The target was the plastocyanin-like domain of chloroplastic plastocyanin B from Populus nigra.

Target sequence: VDVLLGADDGSLAFVPSEFSVPAGEKIVFKNNAGFPHNVLFDEDAVPSGVDVSKISMSEEDLLNAKGETFEVALSDKGEYTFYCSPHQGAGMVGKVIVN

Starting antibody Fv, numbered sequentially along each chain: VH: EVQLVESGGGLVQPGGSLRLSCAASGFTLKKYGINWVRQAPGKGLEWVGEIYTRSKRTTTHYAESVKGRFTISRDDSKNSLYLQMNSLKTEDTAVYYCARDRGNFNFDNFYFNAMDPWGQGTTVTVSS VL: DIVMTQTPLSLSVTPGQPASISCKSSQSVPKGFGKILFNWVLQKPGQSPQRLIYEASKRSSGVPDRFSGSGSGTDFTLKISRVEAEDVGVYYCMQFAFPPTFGQGTKLEIK

Co-folded model of the target and the binder:
Amino acid sequence: VDVLLGADDGSLAFVPSEFSVPAGEKIVFKNNAGFPHNVLFDEDAVPSGVDVSKISMSEEDLLNAKGETFEVALSDKGEYTFYCSPHQGAGMVGKVIVN
Amino acid sequence: EVQLVESGGGLVQPGGSLRLSCAASGFTLKKYGINWVRQAPGKGLEWVGEIYTRSKRTTTHYAESVKGRFTISRDDSKNSLYLQMNSLKTEDTAVYYCARDRGNFNFDNFYFNAMDPWGQGTTVTVSS
Amino acid sequence: DIVMTQTPLSLSVTPGQPASISCKSSQSVPKGFGKILFNWVLQKPGQSPQRLIYEASKRSSGVPDRFSGSGSGTDFTLKISRVEAEDVGVYYCMQFAFPPTFGQGTKLEIK
Repeated sequence: VDVLLGADDGSLAFVPSEFSVPAGEKIVFKNNAGFPHNVLFDEDAVPSGVDVSKISMSEEDLLNAKGETFEVALSDKGEYTFYCSPHQGAGMVGKVIVN
Repeated sequence: EVQLVESGGGLVQPGGSLRLSCAASGFTLKKYGINWVRQAPGKGLEWVGEIYTRSKRTTTHYAESVKGRFTISRDDSKNSLYLQMNSLKTEDTAVYYCARDRGNFNFDNFYFNAMDPWGQGTTVTVSS
Repeated sequence: DIVMTQTPLSLSVTPGQPASISCKSSQSVPKGFGKILFNWVLQKPGQSPQRLIYEASKRSSGVPDRFSGSGSGTDFTLKISRVEAEDVGVYYCMQFAFPPTFGQGTKLEIK
């Protein structure tokens, strides 16, 4: 599943912002517009027992150029919330349901 | 009346440290994003860093020029935030302002584009 | 970082005459929730900065209607239809997607 970081119209958003994947399927976050961006999972909004540090970029890591990627596979079933740390105040937040 | 008041500025030698305070009144500080912005003598405005709380997690970000040397923190019991400045350089000489972004956001009523109000500023001078 | 470039850097205006300040960004200024993340800020002599215009075109509370902002993408304009003595100061454009950046400032003086 491919997810854009920043919309073509200049909105600070994940595209798509809400989606489902099978457990273990690769999610590719691709830097598109309005960078820099990163991808962190919200420790208060992931399945029980998930260590967000193993599936998140660090706060200090940023994707700075168009086309750079961050890839992750989520094995535990459930609902995950993720966000772009510098743009979370602008509403750059997404959700994935792992089946 | 909504107010931000900075304090703690002064004269310090290069390599030294200083802690600035920003006290808020008329609103609950942790419900807002807060920025530090500085202005060198005779120069324009430069963003220094921000503190923002999402749900139960607090996040800080910094300008590259200060990353690793400056730390923003908040004391909710005093409705205040702080800028700890270490390894100060002469280039850090400036008036330092705190500025409130508007409102905790929820998806229906978000307006993070406020940058209002600004404090009165506190002066930091870094020289030998 | 998005570089904000203001022109002119200095204006000297006869009271009652119009003034116009341009701000160009090095990239399109982003949006959050459909709202452009662009403000104009005024710093009057001896005072701290204060927000003048938000979302590129909306006046802050207490700002007279002789001030108007416009623009989108990379090109933004602040206009003052009739300059008054109280309008003196330095006008900054800014964007605050991340990191926040400011124009160099435009100093407005009365002739």

All structures and binding outcomes described here were predicted by computation rather than measured.

## Design 1: heavy Y52I and light S60D

Heavy Tyr52, in CDR-H2, only grazed target Gln88 and Gly89, while light Ser60, in CDR-L2, made no lasting contact. Heavy Y52I with light S60D is best thought of as a predicted downgrade to binding, and the starting antibody remained the parent sequence.

Heavy Ile52 rested against target Gln88, but heavy Arg54 lost its contact with that residue, and light Lys31 lost a backbone hydrogen bond to target Gly10. The branched side chain may have disturbed its neighbours, although the two edits were not separated.

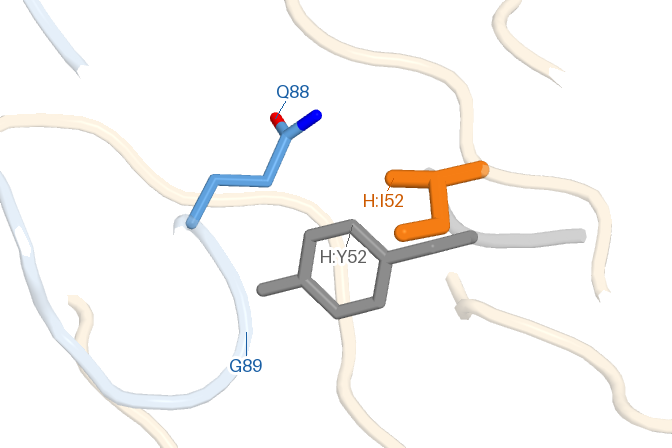
Heavy Y52I beside target Gln88 and Gly89, with the old side chain in gray, the new one in orange and target residues in blue. Each close-up shows one of several predicted models, with close polar atoms joined by dashes; the description keeps to bonds found in a majority of the models.

## Design 2: heavy Y52W

Heavy Y52W alone enlarged the ring that brushed target Gln88 and Gly89. Judged against the parent sequence, it probably conferred diminished binding in the model, and it was not kept.

The indole packed against both residues, and heavy Tyr111 gained a hydrogen bond to the backbone of target Ala90. However, heavy Arg54 again left target Gln88, and the light chain lost contacts with target Gly10 and Pro36. Closer local packing may have come at the expense of the fit elsewhere.

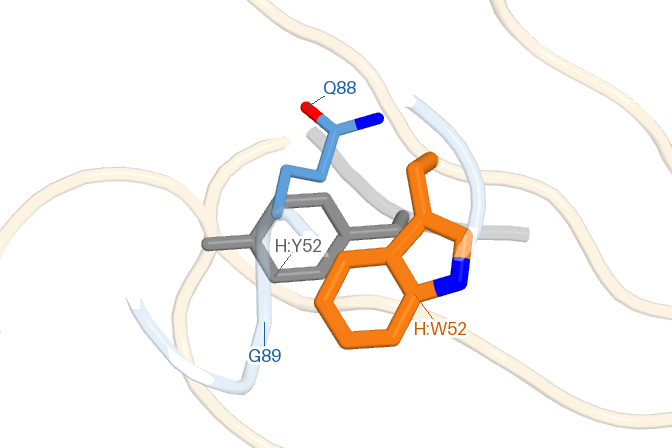
Heavy Y52W beside target Gln88 and Gly89.

## Design 3: heavy R54K and light F98Y

Heavy Arg54, in CDR-H2, formed a salt bridge with target Asp42 and lay against target Gln88 and Val93. Light Phe98, in CDR-L3, touched target Pro36, Pro86 and His87. Heavy R54K with light F98Y was expected to leave the antibody binding about as tightly, and neither edit was retained.

The lysine kept the salt bridge and now leaned on target Tyr83, while the new tyrosine met the same three residues as before. Conserving the charge and the ring apparently changed little.

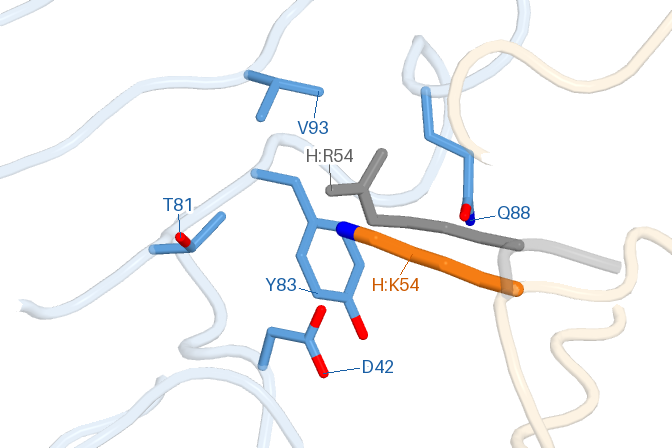
Heavy R54K among target Asp42, Thr81, Tyr83, Gln88 and Val93.

## Design 4: light F33R

Light F33R replaced a CDR-L1 phenylalanine that lay against target Ala90 and Gly91. The edit can be regarded as a large upgrade to predicted binding, and this design became the parent sequence.

Light Arg33 still packed against target Gly91 and also hydrogen-bonded to its backbone. Glycine leaves the main chain accessible, which plausibly suited a long hydrogen-bond donor better than a nonpolar ring. Heavy Phe107 also gained contacts with target Ser17, Glu18 and Gly94, so some of the benefit may have come from a better-seated CDR-H3.

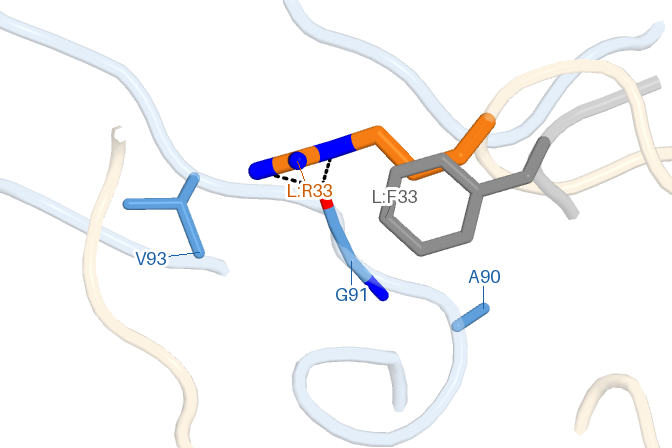
Light F33R beside target Ala90, Gly91 and Val93.

## Design 5: heavy T58S and D108N

Heavy Thr58, in CDR-H2, had no stable partner, and heavy Asp108, in CDR-H3, scarcely reached target Lys95. Relative to the parent sequence, T58S with D108N conferred essentially no change in computed binding, and both were set aside.

Heavy Ser58 only brushed target Glu59, and heavy Asn108 remained marginal to target Lys95. The aspartate's charge therefore seemed to contribute little, despite the nearby lysine.

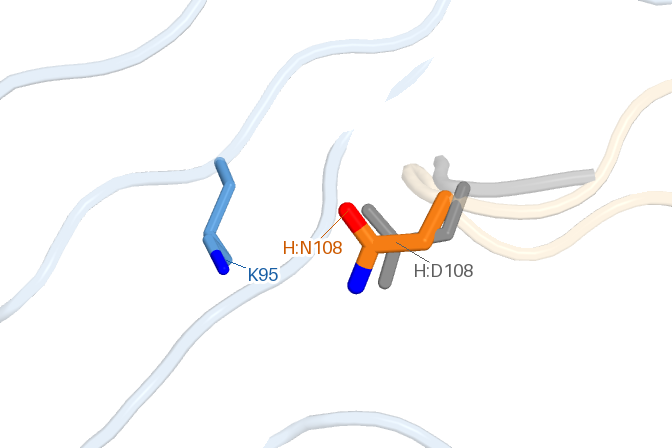
Heavy D108N near target Lys95.

## Design 6: heavy K56H and F107H

Heavy Lys56, in CDR-H2, made no persistent contact, whereas heavy Phe107, in CDR-H3, packed against target Ser17, Glu18, Val93, Gly94 and Lys95. K56H with F107H was predicted to leave the antibody binding far less tightly, and the pair was discarded.

Heavy His56 hydrogen-bonded to target Asp44, but heavy His107 had no steady hold on the target. Heavy Arg102 and Phe110 also lost contacts around target Gly89 and Ala90. The smaller, more polar ring likely failed to anchor CDR-H3 against the target's strands, though K56H may have shared responsibility.

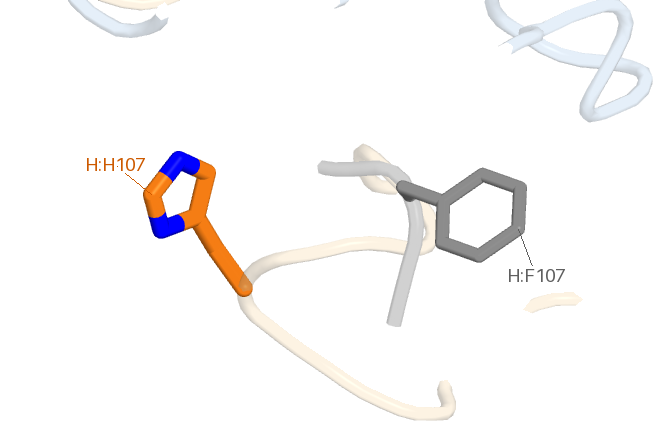
Heavy F107H, with the old binder laid onto the new pose and no target residue close enough to be drawn.

## Design 7: heavy Y52W and light F96L

In the current parent, heavy Tyr52 packed against target Gln88 and Gly89, while light Phe96, in CDR-L3, had no regular target contact. Heavy Y52W with light F96L amounted to a predicted upgrade to binding, and both edits entered the parent sequence.

The tryptophan touched the same two residues and the leucine found no partner, so the contacts did not explain the gain. Since Y52W alone had probably been unfavourable in design 2, the difference could reflect light F96L, the presence of light Arg33, or their combination with the larger ring.

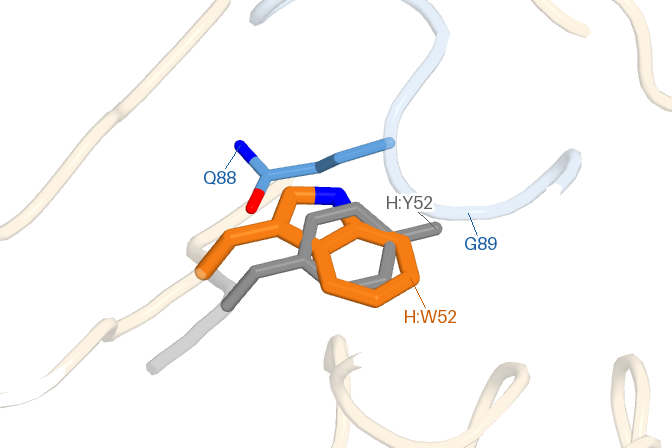
Heavy Y52W with target Gln88 and Gly89.

## Design 8: heavy N106T and light S60D

Heavy Asn106, in CDR-H3, skimmed target Val93, and light Ser60 remained outside the interface. Judged against the parent sequence, heavy N106T with light S60D conferred no appreciable change in modelled binding and was not adopted.

Both new residues were as peripheral as the old ones, and added CDR-H2 hydrogen bonds to target Glu43 and the backbone of target Phe41 brought no evident benefit. The tolerance of S60D here suggested that Y52I had been the costlier edit in design 1.

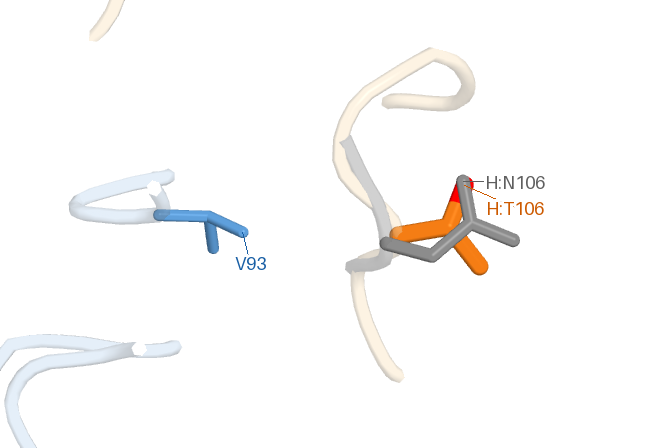
Heavy N106T near target Val93.

## Design 9: heavy F105Y and A114P

Within CDR-H3, heavy Phe105 rested on target Gln88, and heavy Ala114 did not engage the target. F105Y with A114P was expected to leave binding about as tight, so the parent sequence stood.

Heavy Tyr105 kept the packing and added a hydrogen bond to target Gln88, while the proline made no contact. A new hydrogen bond often merely replaces one to water, which may explain the lack of gain.

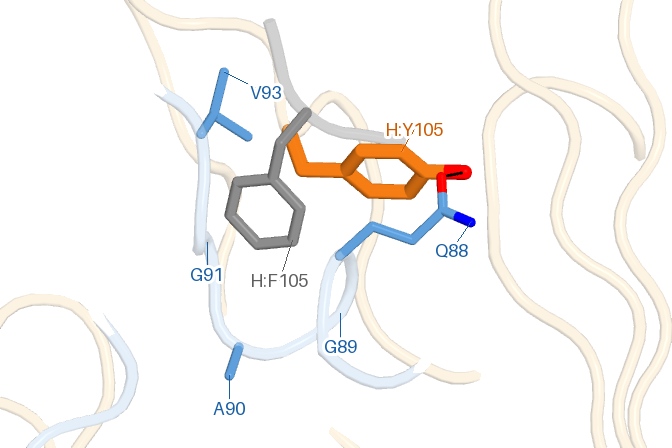
Heavy F105Y among target Gln88, Gly89, Ala90, Gly91 and Val93.

## Design 10: heavy F107W

Heavy F107W enlarged the ring lying across target Ser17, Glu18 and Val93 to Lys95. It is best read as a downgrade to predicted binding, and phenylalanine was retained.

The tryptophan sat instead against target Tyr83, Gln88, Gly91 and Val93, hydrogen-bonding to the Gln88 backbone. As in design 6, heavy Arg102 lost its bond to the backbone of target Gly89. Neither histidine nor tryptophan had held the original site, suggesting that it favoured a nonpolar ring of phenylalanine's size.

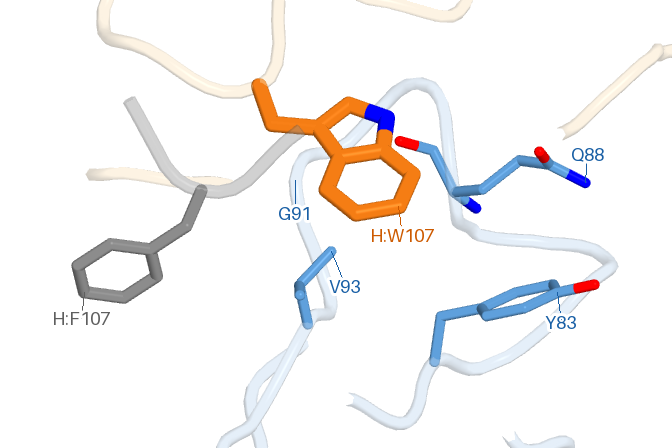
Heavy F107W with target Tyr83, Gln88, Gly91 and Val93, the old binder laid onto the new pose.

## Design 11: heavy K31D and N106T

Heavy Lys31, in CDR-H1, had no consistent contact, and heavy Asn106 just reached target Val93. Compared with the parent sequence, K31D with N106T conferred no real change in predicted binding, and neither was carried forward.

The aspartate stayed clear of the target, and the threonine again grazed target Val93. Elsewhere, CDR-H2 gained hydrogen bonds to target Glu43 but lost a salt bridge to target Glu59. The charge reversal was presumably tolerated because it lay outside the interface.

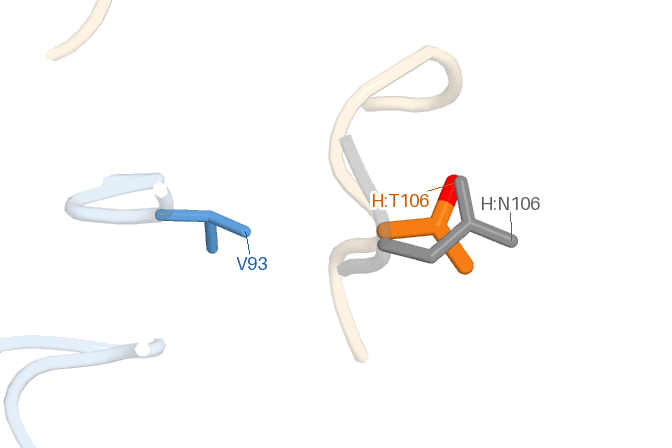
Heavy N106T beside target Val93.

## Design 12: heavy T59S and light F98S

Heavy Thr59, in CDR-H2, packed against and hydrogen-bonded to target Glu59, while light Phe98 now touched only target Pro86. Heavy T59S with light F98S was computed to leave the antibody binding about as tightly, and the parent sequence was unchanged.

Heavy Ser59 hydrogen-bonded to target Glu59, Ser85 and Gln88, and light Ser98 still met target Pro86. Either the aromatic ring was dispensable or the new polar contacts offset its removal.

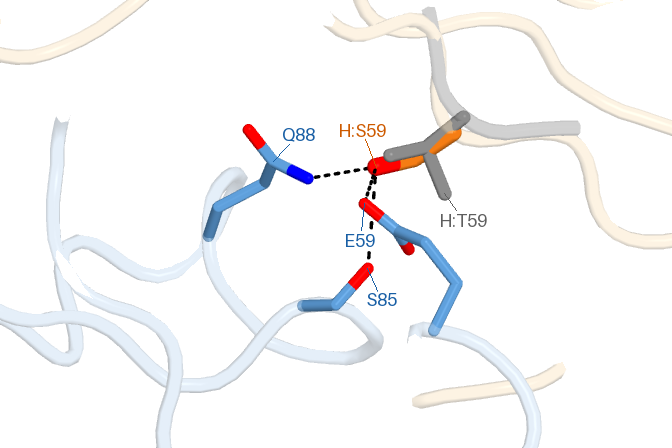
Heavy T59S among target Glu59, Ser85 and Gln88.

## Design 13: light K31Q

Light K31Q neutralised a CDR-L1 lysine whose backbone hydrogen-bonded to that of target Leu12. The edit represented a predicted downgrade to binding and was dropped.

The backbone bond survived, but light Ile2 and Pro30 lost their packing against target Phe35. Design 11 had lost those contacts without penalty, so they were an incomplete explanation. The lysine's charge may have offered longer-range attraction to this acidic target.

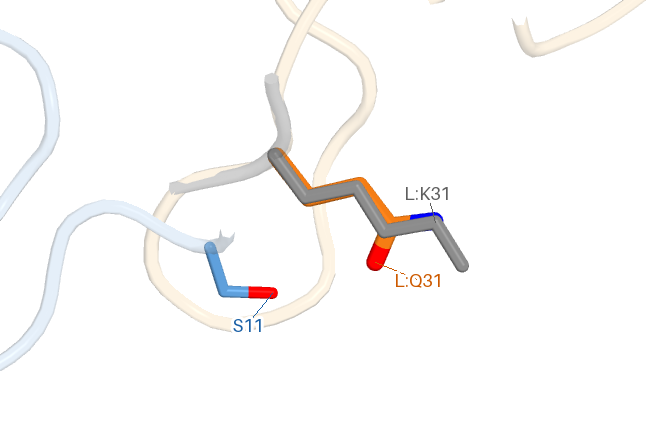
Light K31Q near target Ser11.

## Design 14: heavy D108Y and Y111D

In CDR-H3, heavy Asp108 made only glancing contact with target Lys95, and heavy Tyr111 had no steady partner. Judged against the parent sequence, D108Y with Y111D conferred slightly improved predicted binding, and both were kept.

Heavy Tyr108 packed against and hydrogen-bonded to target Lys95, whereas heavy Asp111 made no stable contact. Tyrosine can meet both the aliphatic stem and the polar groups of a lysine, a plausible source of the gain, although neither edit was tested alone.

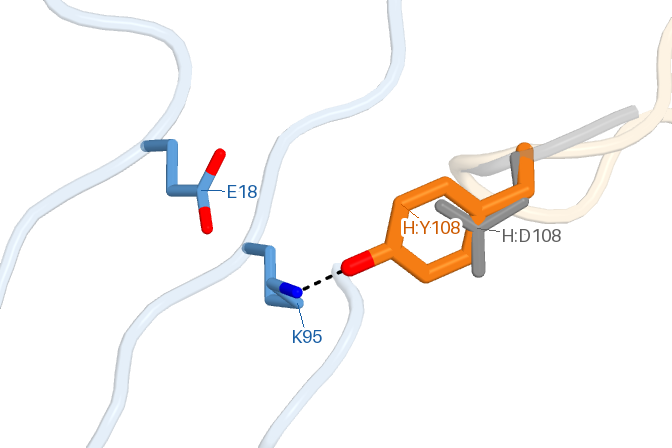
Heavy D108Y beside target Glu18 and Lys95.

## The resulting antibody

Design 14 was the best overall, with far better predicted binding than the start. It carried heavy Y52W, D108Y and Y111D, and light F33R and F96L.

Final sequence: VH: EVQLVESGGGLVQPGGSLRLSCAASGFTLKKYGINWVRQAPGKGLEWVGEIWTRSKRTTTHYAESVKGRFTISRDDSKNSLYLQMNSLKTEDTAVYYCARDRGNFNFYNFDFNAMDPWGQGTTVTVSS VL: DIVMTQTPLSLSVTPGQPASISCKSSQSVPKGRGKILFNWVLQKPGQSPQRLIYEASKRSSGVPDRFSGSGSGTDFTLKISRVEAEDVGVYYCMQLAFPPTFGQGTKLEIK

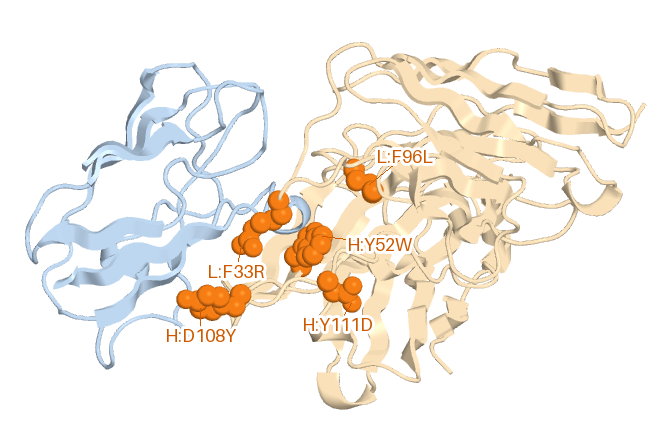
The final complex, with the target in pale blue, the binder in pale orange and side chains differing from the start as orange spheres.

The predictions favoured a binder that covered target Gln88 to Lys95. The clearest preferences were for arginine at light 33, bonding to the backbone of target Gly91, and phenylalanine at heavy 107, lying across the adjacent strands. Tryptophan at heavy 52, over target Gln88 and Gly89, and tyrosine at heavy 108, against target Lys95, were favoured only alongside their companion edits. Around this core, heavy Arg102 bonded to the backbone of target Gly89, either arginine or lysine at heavy 54 paired with target Asp42, and lysine was preferred to glutamine at light 31.

The predictions argued against making heavy 107 larger or more polar and, less directly, against isoleucine at heavy 52. They offered little reward for extra hydrogen bonds from heavy 59 or 105, or for conservative edits at the edge of the interface.